Student: The target is small ribosomal subunit protein bS6, from candidate phyla bacteria: MRPYEILVIVDPKPTDEEVTALLTQLGEQAKSLGLEVDKVDNWGKRRLAYDIRKQREGTYAVFEAKAEPSMVKELERQLRLNENVLRFLSTRVPVRSKKARSRKLPEPPDGDTKVLEEVV

The starting binder is a nanobody, numbered sequentially along its chain: QVQLVETGGGLVQPGGSLRLSCTASGFTLQRFGMNWVRQAPGKGLEWLSRISAFVGRIKYADSVKGRFTISRDNAKNTLYLQMNSLQPDDTAVYFCARENFLSDAGYPIFDSWGQGTQVTVSS

The two are predicted to dock like this:
């Protein structure tokens, strides 16, 4: 089992309460696939560097989890089909060095985000 | 306990309209994908329409597109199916069904069904 950080960008249409409920459901979905979800960090609504599916904003959330690669692959397949998810990015977190432990996914700056590459 | 209760069925003339309701209890309807399915006498189940959880993306089967409209009222925890231009081939028991959010979203598995409401279209 390896540590992962899984960024999920959620459609801005659901309210903040609905996004919280959605993130809870995604966490349970991940657990049902075998992921050990350690933390769900909701960074709130942020502007996107460019439109994703005609959206200028999205809610950023980061799931910190331990998983086998196959569990992450299946979660990604399900995220790709979820109509509430605009984008996702899974990153393995190196845990062997002090530098690696200090390199978490950066919180995007409010209103001045660099271009995020589309995940294919 | 999760429950779904369909109402609004009945007898209607060809070309007529009905609105079906599906009242949910024991869960928040908006948090799940919701579907309408029908079963004509002596036939299998036919999927009709879907509205996705939260964002509410809508799909229809080709057989009902343009005639039927799915919607939901989150404040009333109720799903609707507006059926227009009804024909005798629309005669069936109509069910609402909840998707299991833990299942494959590309091929949803329904984990709760209502008892159904009869719609009969005859002259």
């Amino acid at each position: 089992m390896r540590p992962y950080e899984i960024l999920v960008i959620v459609d801005p249409k659901p309210t903040d309460e609905e996004v919280t409920a959605l993130l809870t459901q995604l966490g349970e979905q991940a657990k049902s696939l075998g992921l050990e979800v350690d933390k769900v960090d909701n960074w709130g609504k942020r502007r996107l560097a460019y439109d994703i599916r005609k959206q200028r904003e999205g809610t950023y959330a980061v799931f910190e989890a331990k998983a086998e690669p196959s569990m992450v692959k299946e979660l990604e397949r399900q995220l790709r089909l979820n109509e509430n998810v605009l984008r996702f990015l899974s990153t393995r977190v190196p845990v062997r060095s002090k530098k690696a432990r200090s390199r978490k996914l950066p919180e995007p700056p409010d209103g001045d985000t660099k271009v995020l590459e589309e995940v294919v | 306990q999760v429950q779904l209760v369909e109402t609004g069925g009945g007898l209607v003339q060809p070309g007529g309209s009905l609105r079906l309701s599906c009242t949910a209890s024991g869960f928040t309807l908006q948090r799940f994908g919701m579907n309408w399915v029908r079963q004509a006498p002596g036939k299998g189940l036919e999927w009709l329409s879907r509205i996705s959880a939260f964002v509410g993306r809508i799909k229809y089967a080709d057989s009902v597109k343009g005639r039927f409209t799915i919607s939901r009222d989150n404040a009333k925890n109720t799903l609707y199916l507006q059926m227009n231009s009804l024909q005798p081939d629309d005669t069936a028991v109509y069910f609402c069904a909840r998707e299991n959010f833990l299942s494959d979203a590309g091929y949803p598995i329904f984990d709760s069904w209502g008892q159904g409401t009869q719609v009969t279209v005859s002259s």

Tutor: All structures and binding outcomes here are predictions, and none comes from measurement.

Student: Do arginine in place of the binder's Gln30 and threonine in place of Asp104 leave affinity intact?

Tutor: No, predicted affinity drops. These positions lie in the binding loops CDR1 and CDR3, respectively. Neither design is placed reliably on the target, so contacts cannot explain the drop. The starting design remains the current lead.

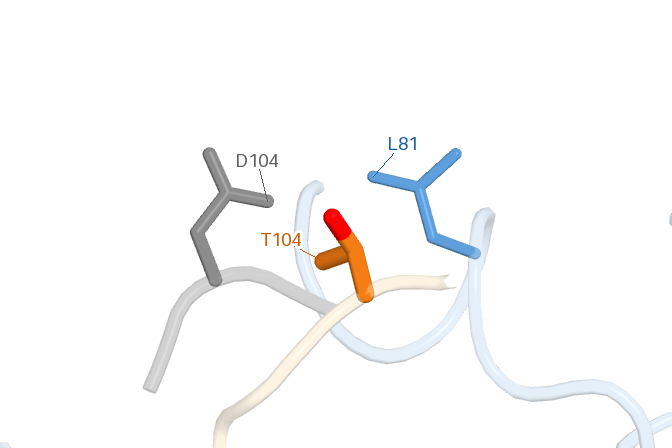
Threonine in place of Asp104 near the target's Leu81, with the old binder laid onto the new pose, the old side chain gray, the new one orange and target residues blue. In every panel, a dashed line is a polar contact in that particular model; a bond that most other predictions lack is treated as absent in the text.

Student: Predict the direction in which asparagine in place of Gln30, with tyrosine in place of Leu102, shifts affinity.

Tutor: Upward; predicted affinity rises greatly, and the binder now docks convincingly. Asn30 hydrogen-bonds to the target's Glu18, while Tyr102 in CDR3 makes backbone hydrogen bonds to the target's Arg77 and Gln78 and rests against Leu81. Neither replacement can take the credit alone, and both enter the current lead.

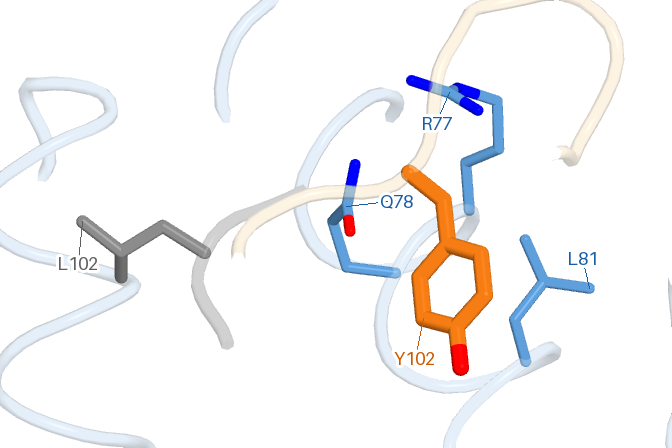
Tyrosine in place of Leu102 beside the target's Arg77, Gln78 and Leu81, with the old binder laid onto the new pose.

Student: Do phenylalanine in place of Arg31 and glycine in place of Tyr107 render the binder less effective?

Tutor: Yes, far less effective in the model. Arg31 in CDR1 lies against the target's Ala21 and makes a backbone hydrogen bond to Gln25, whereas Tyr107 in CDR3 has no consistent target contact. The mutant has no dependable placement, perhaps through lost contacts or a looser CDR3, so the current lead stays.

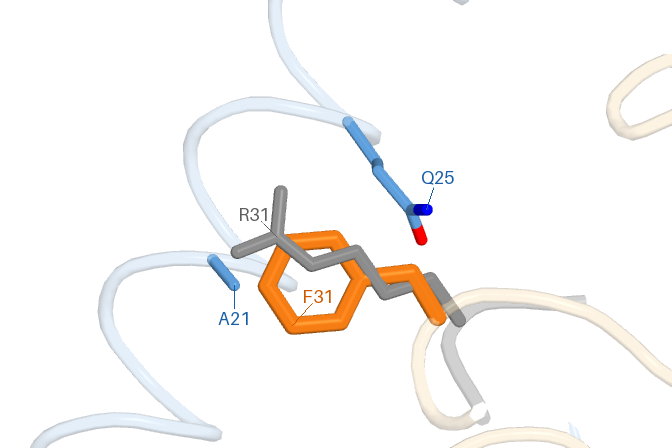
Phenylalanine in place of Arg31, with the target's Ala21 and Gln25.

Student: How would you characterise the impact on the bound state of lysine in place of Phe54 and leucine in place of Tyr102?

Tutor: The modelled bound state is strongly destabilised. Phe54 in CDR2 nestles among the target's Pro14, Glu18, Ala21, Leu22 and Asn84, a partly hydrophobic patch that probably suits a ring better than a charge. Tyr102 also touches the target, though, and without a trustworthy mutant complex the effects cannot be separated. Neither replacement is kept.

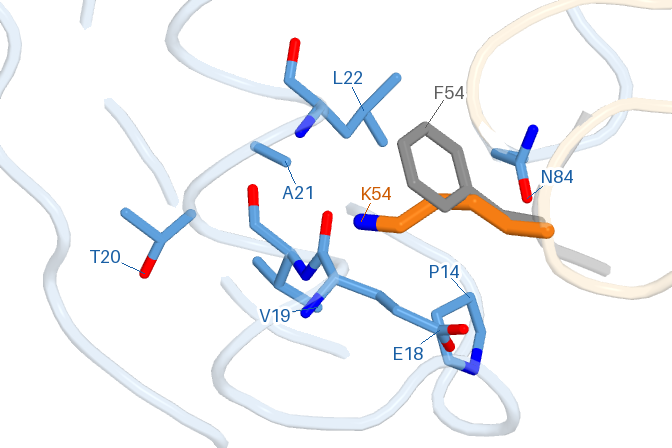
Lysine in place of Phe54, laid onto the earlier pose, with the target's Pro14, Glu18, Ala21, Leu22 and Asn84.

Student: Is affinity intact with phenylalanine in place of Val55 and glycine in place of Tyr102?

Tutor: No, computed affinity falls sharply. Val55 in CDR2 fits against the target's loop residues Asp11, Lys13, Glu83 and Asn84, with backbone hydrogen bonds to Lys13 and Asn84. A bulky ring may crowd that spot, and glycine removes the side chain at 102, but the mutant docks too uncertainly to tell which matters. The current lead stands.

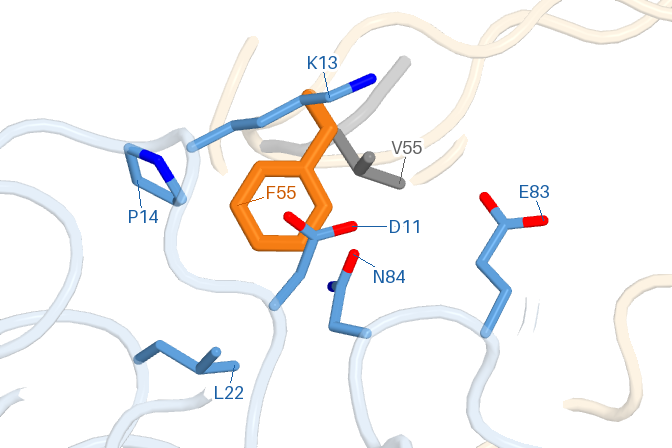
Phenylalanine in place of Val55, with the target's Asp11, Lys13, Glu83 and Asn84.

Student: Which way does affinity shift with tyrosines in place of both Ala105 and Gly106?

Tutor: Downward; a large drop is predicted. In CDR3, Ala105 has no lasting target contact and Gly106 only grazes the target's Arg77 and Leu81. Two large rings might clash or reshape the loop, though no clear binding arrangement emerges to confirm it. Both are set aside.

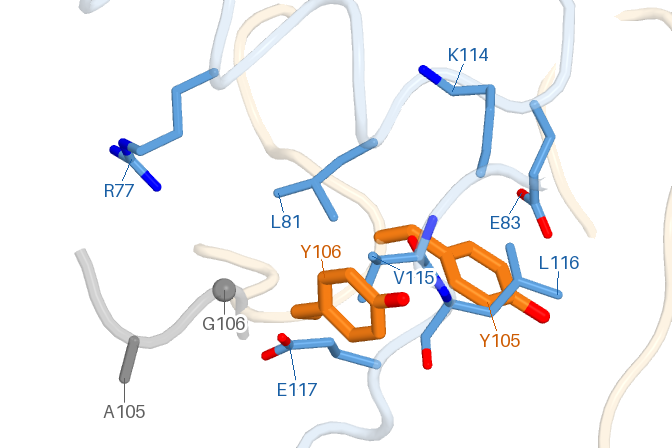
Tyrosines in place of Ala105 and Gly106, laid onto the earlier pose, with target residues including Arg77, Leu81 and Glu83.

Student: Does glycine in place of Ser52 make the binder less effective?

Tutor: No, it is predicted to be more effective. Ser52 in CDR2 presses against the target's Glu83, which glycine hardly reaches. The binder's Arg57 gains a backbone hydrogen bond to Glu83, although Val55 loses its packing against the target's Lys13 and Glu83. Removing the side chain may let the loop settle more favourably. Gly52 joins the current lead.

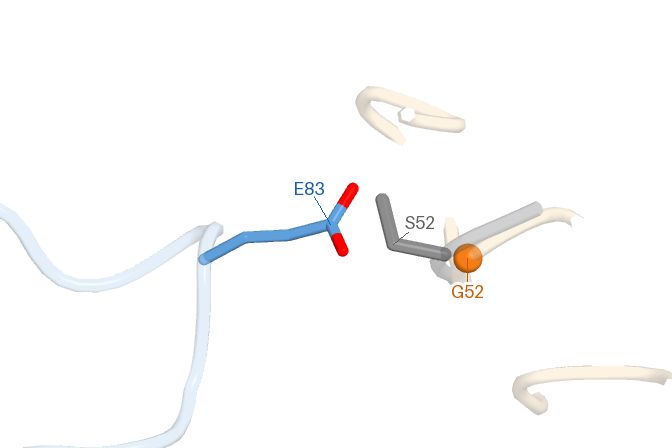
Glycine in place of Ser52, with the target's Glu83.

Student: What does glycine in place of Arg57 do to the bound state?

Tutor: It is severely destabilised in the prediction. Arg57 in CDR2 both packs against the target's Glu83 and makes that backbone hydrogen bond, while the mutant finds no reliable seat. Glycine probably sacrifices the packing and makes this stretch too flexible. The current lead keeps Arg57.

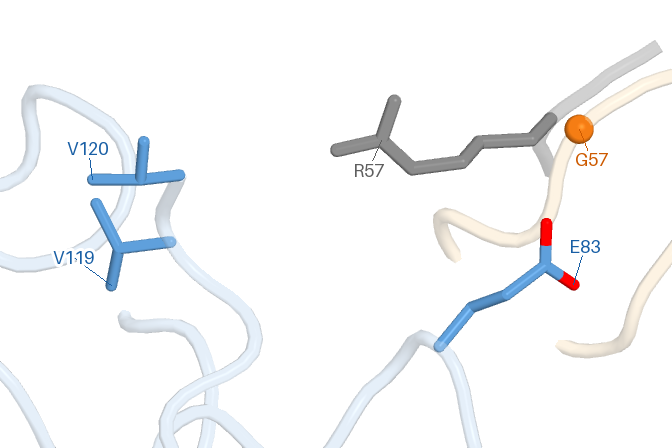
Glycine in place of Arg57, with the target's Glu83, Val119 and Val120.

Student: Do serine in place of Phe54 and glutamine in place of Ser103 preserve affinity?

Tutor: No, expected affinity drops steeply, and the docking becomes uncertain. Serine is probably too small and polar to cover the target patch around Pro14, Ala21 and Leu22. However, Ser103 in CDR3 makes a backbone hydrogen bond to the target's Arg77, so either replacement could contribute. Neither is carried forward.

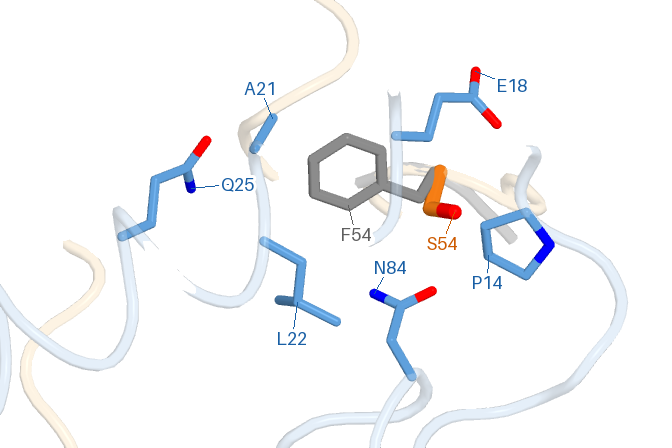
Serine in place of Phe54, laid onto the earlier pose, with the target's Pro14, Glu18, Ala21, Leu22, Gln25 and Asn84.

Student: Predict how leucine in place of Tyr102, on its own, shifts affinity.

Tutor: Upward; modelled affinity rises. Tyrosine's contacts with the target's Arg77, Gln78 and Leu81 give way to leucine packing against the helical Glu28 and Gln29. The binder's Phe101 moves from the target's Gln29, Leu33 and Gln78 to Gln25 and Glu28, and Phe54 also reaches Gln25. CDR3 may fit that helix better this way. Leu102 enters the current lead, which suggests Lys54 is the liability in the earlier pairing, although that mutant also has Ser52.

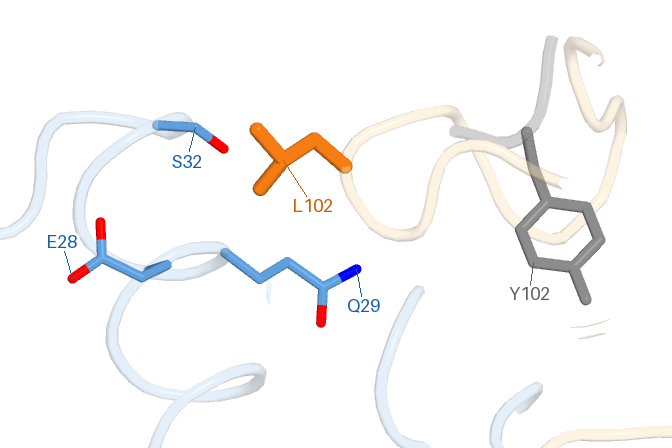
Leucine in place of Tyr102 beside the target's Glu28, Gln29 and Ser32, with the old binder laid onto the new pose.

Student: Does lysine in place of Arg57 render the binder less effective?

Tutor: No; it is predicted to be about equally effective. Lysine keeps both the packing and the backbone hydrogen bond with the target's Glu83. Unlike glycine, it is long and positively charged, which seems sufficient here. With no clear gain, Arg57 stays.

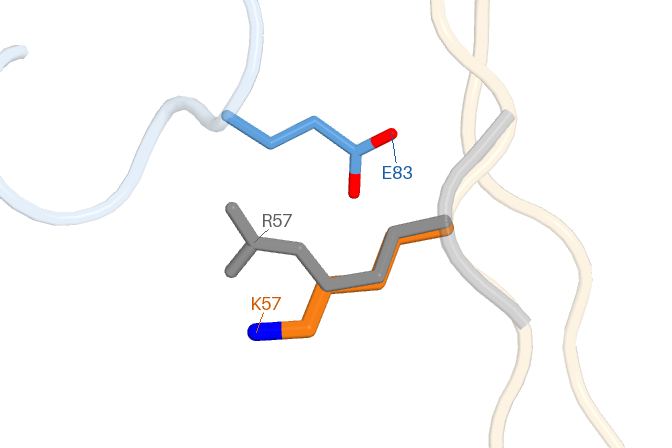
Lysine in place of Arg57, with the target's Glu83.

Student: How does serine in place of Gly106 affect the bound state?

Tutor: Its computed stability is essentially unaltered. Glycine just brushes the target's Leu81, whereas serine hydrogen-bonds to Arg77. Meanwhile, the salt bridge with the target's Glu83 passes from the binder's Arg50 to Arg57. The new hydrogen bond may merely repay the cost of displacing water. The current lead retains Gly106.

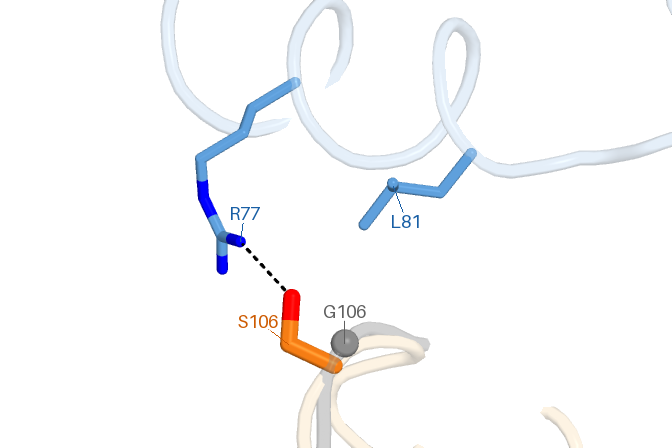
Serine in place of Gly106, with the target's Arg77 and Leu81.

Student: Does serine in place of Asp104 leave affinity intact?

Tutor: No, predicted affinity drops. Asp104 forms a salt bridge with the target's Arg77 and a hydrogen bond to Gln78, despite the like charge of nearby Glu74. Serine makes only a backbone hydrogen bond to Arg77. The binder's Ala105 also loses its hold on the target's Gln78 and Leu81, though Phe101 gains contacts with Gln29. The negative charge appears worthwhile on balance, and Asp104 stays.

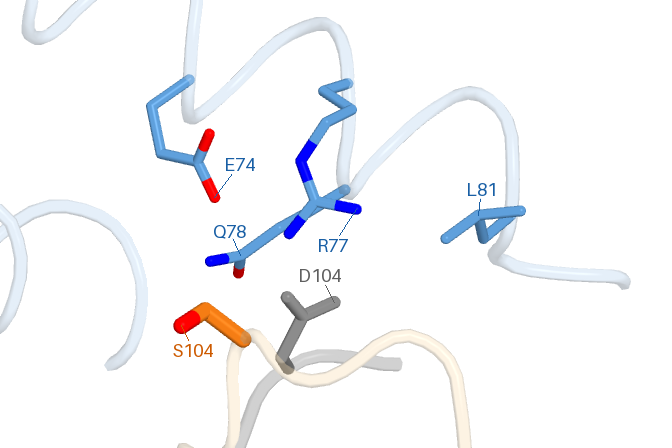
Serine in place of Asp104, with the target's Glu74, Arg77, Gln78 and Leu81.

Student: In which direction does alanine in place of Gly52 move affinity?

Tutor: Downward; affinity is expected to fall. Either residue only skims the target's Glu83, but with alanine the binder's Gly56 and Arg57 lose their backbone hydrogen bonds to it, and gains elsewhere apparently fail to compensate. Since serine also trails glycine, even a small side chain may disturb the loop's shape. Gly52 remains.

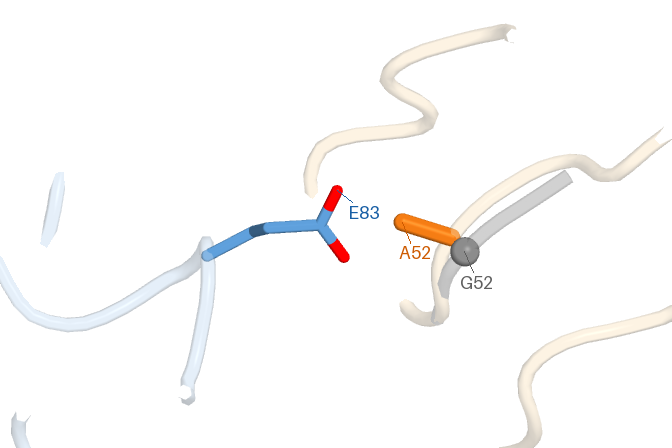
Alanine in place of Gly52, with the target's Glu83.

Student: How would you characterise the impact of methionine in place of Phe101?

Tutor: The predicted bound state is greatly destabilised. Phe101 in CDR3 lies across the target's Gln25 and Glu28, while methionine reaches only Gln25. The binder's Leu102 also loses Glu28, and Ala105 loses its backbone hydrogen bond to the target's Gln78. The rigid ring may brace the loop better than a flexible chain, and it is retained.

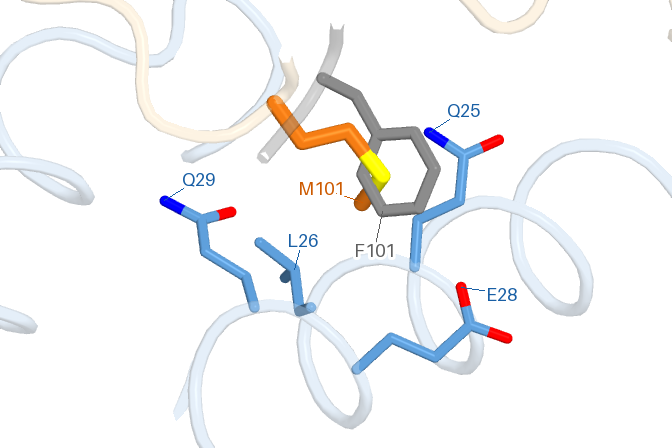
Methionine in place of Phe101, with the target's Gln25, Leu26, Glu28 and Gln29.

Student: Which design comes out best overall?

Tutor: The one with asparagine in place of Gln30, glycine in place of Ser52 and the original Leu102, predicted to bind far better than the start: QVQLVETGGGLVQPGGSLRLSCTASGFTLNRFGMNWVRQAPGKGLEWLSRIGAFVGRIKYADSVKGRFTISRDNAKNTLYLQMNSLQPDDTAVYFCARENFLSDAGYPIFDSWGQGTQVTVSS

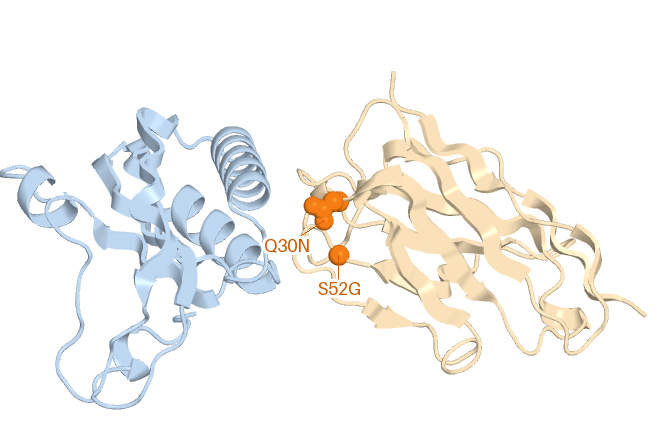
The whole final complex, with the target pale blue, the binder pale orange and side chains that differ from the start as orange spheres.

Student: What does this target want from a binder?

Tutor: In CDR2, the predictions favour an aromatic Phe54 against the target's Pro14, Ala21 and Leu22, and a compact Val55 beside its loops, though both are only replaced in double mutants. Around the target's Glu83, they favour glycine at binder position 52 and a long, positive side chain at 57, with Arg50 supplying a salt bridge.

In CDR3, they favour the Phe101 ring and aliphatic Leu102 along the target helix bearing Gln25, Glu28 and Gln29, plus acidic Asp104 facing the target's Arg77. Position 106 accepts glycine or serine. In CDR1, Arg31 meets the target's Ala21 and Gln25, while Asn30's own contribution is unresolved.

The predictions argue against a side chain at 52, glycine at 57, methionine at 101 and loss of the charge at 104. Less certainly, because those replacements come in pairs, they also disfavour polar residues at 54 and bulky rings at 31, 55, 105 and 106.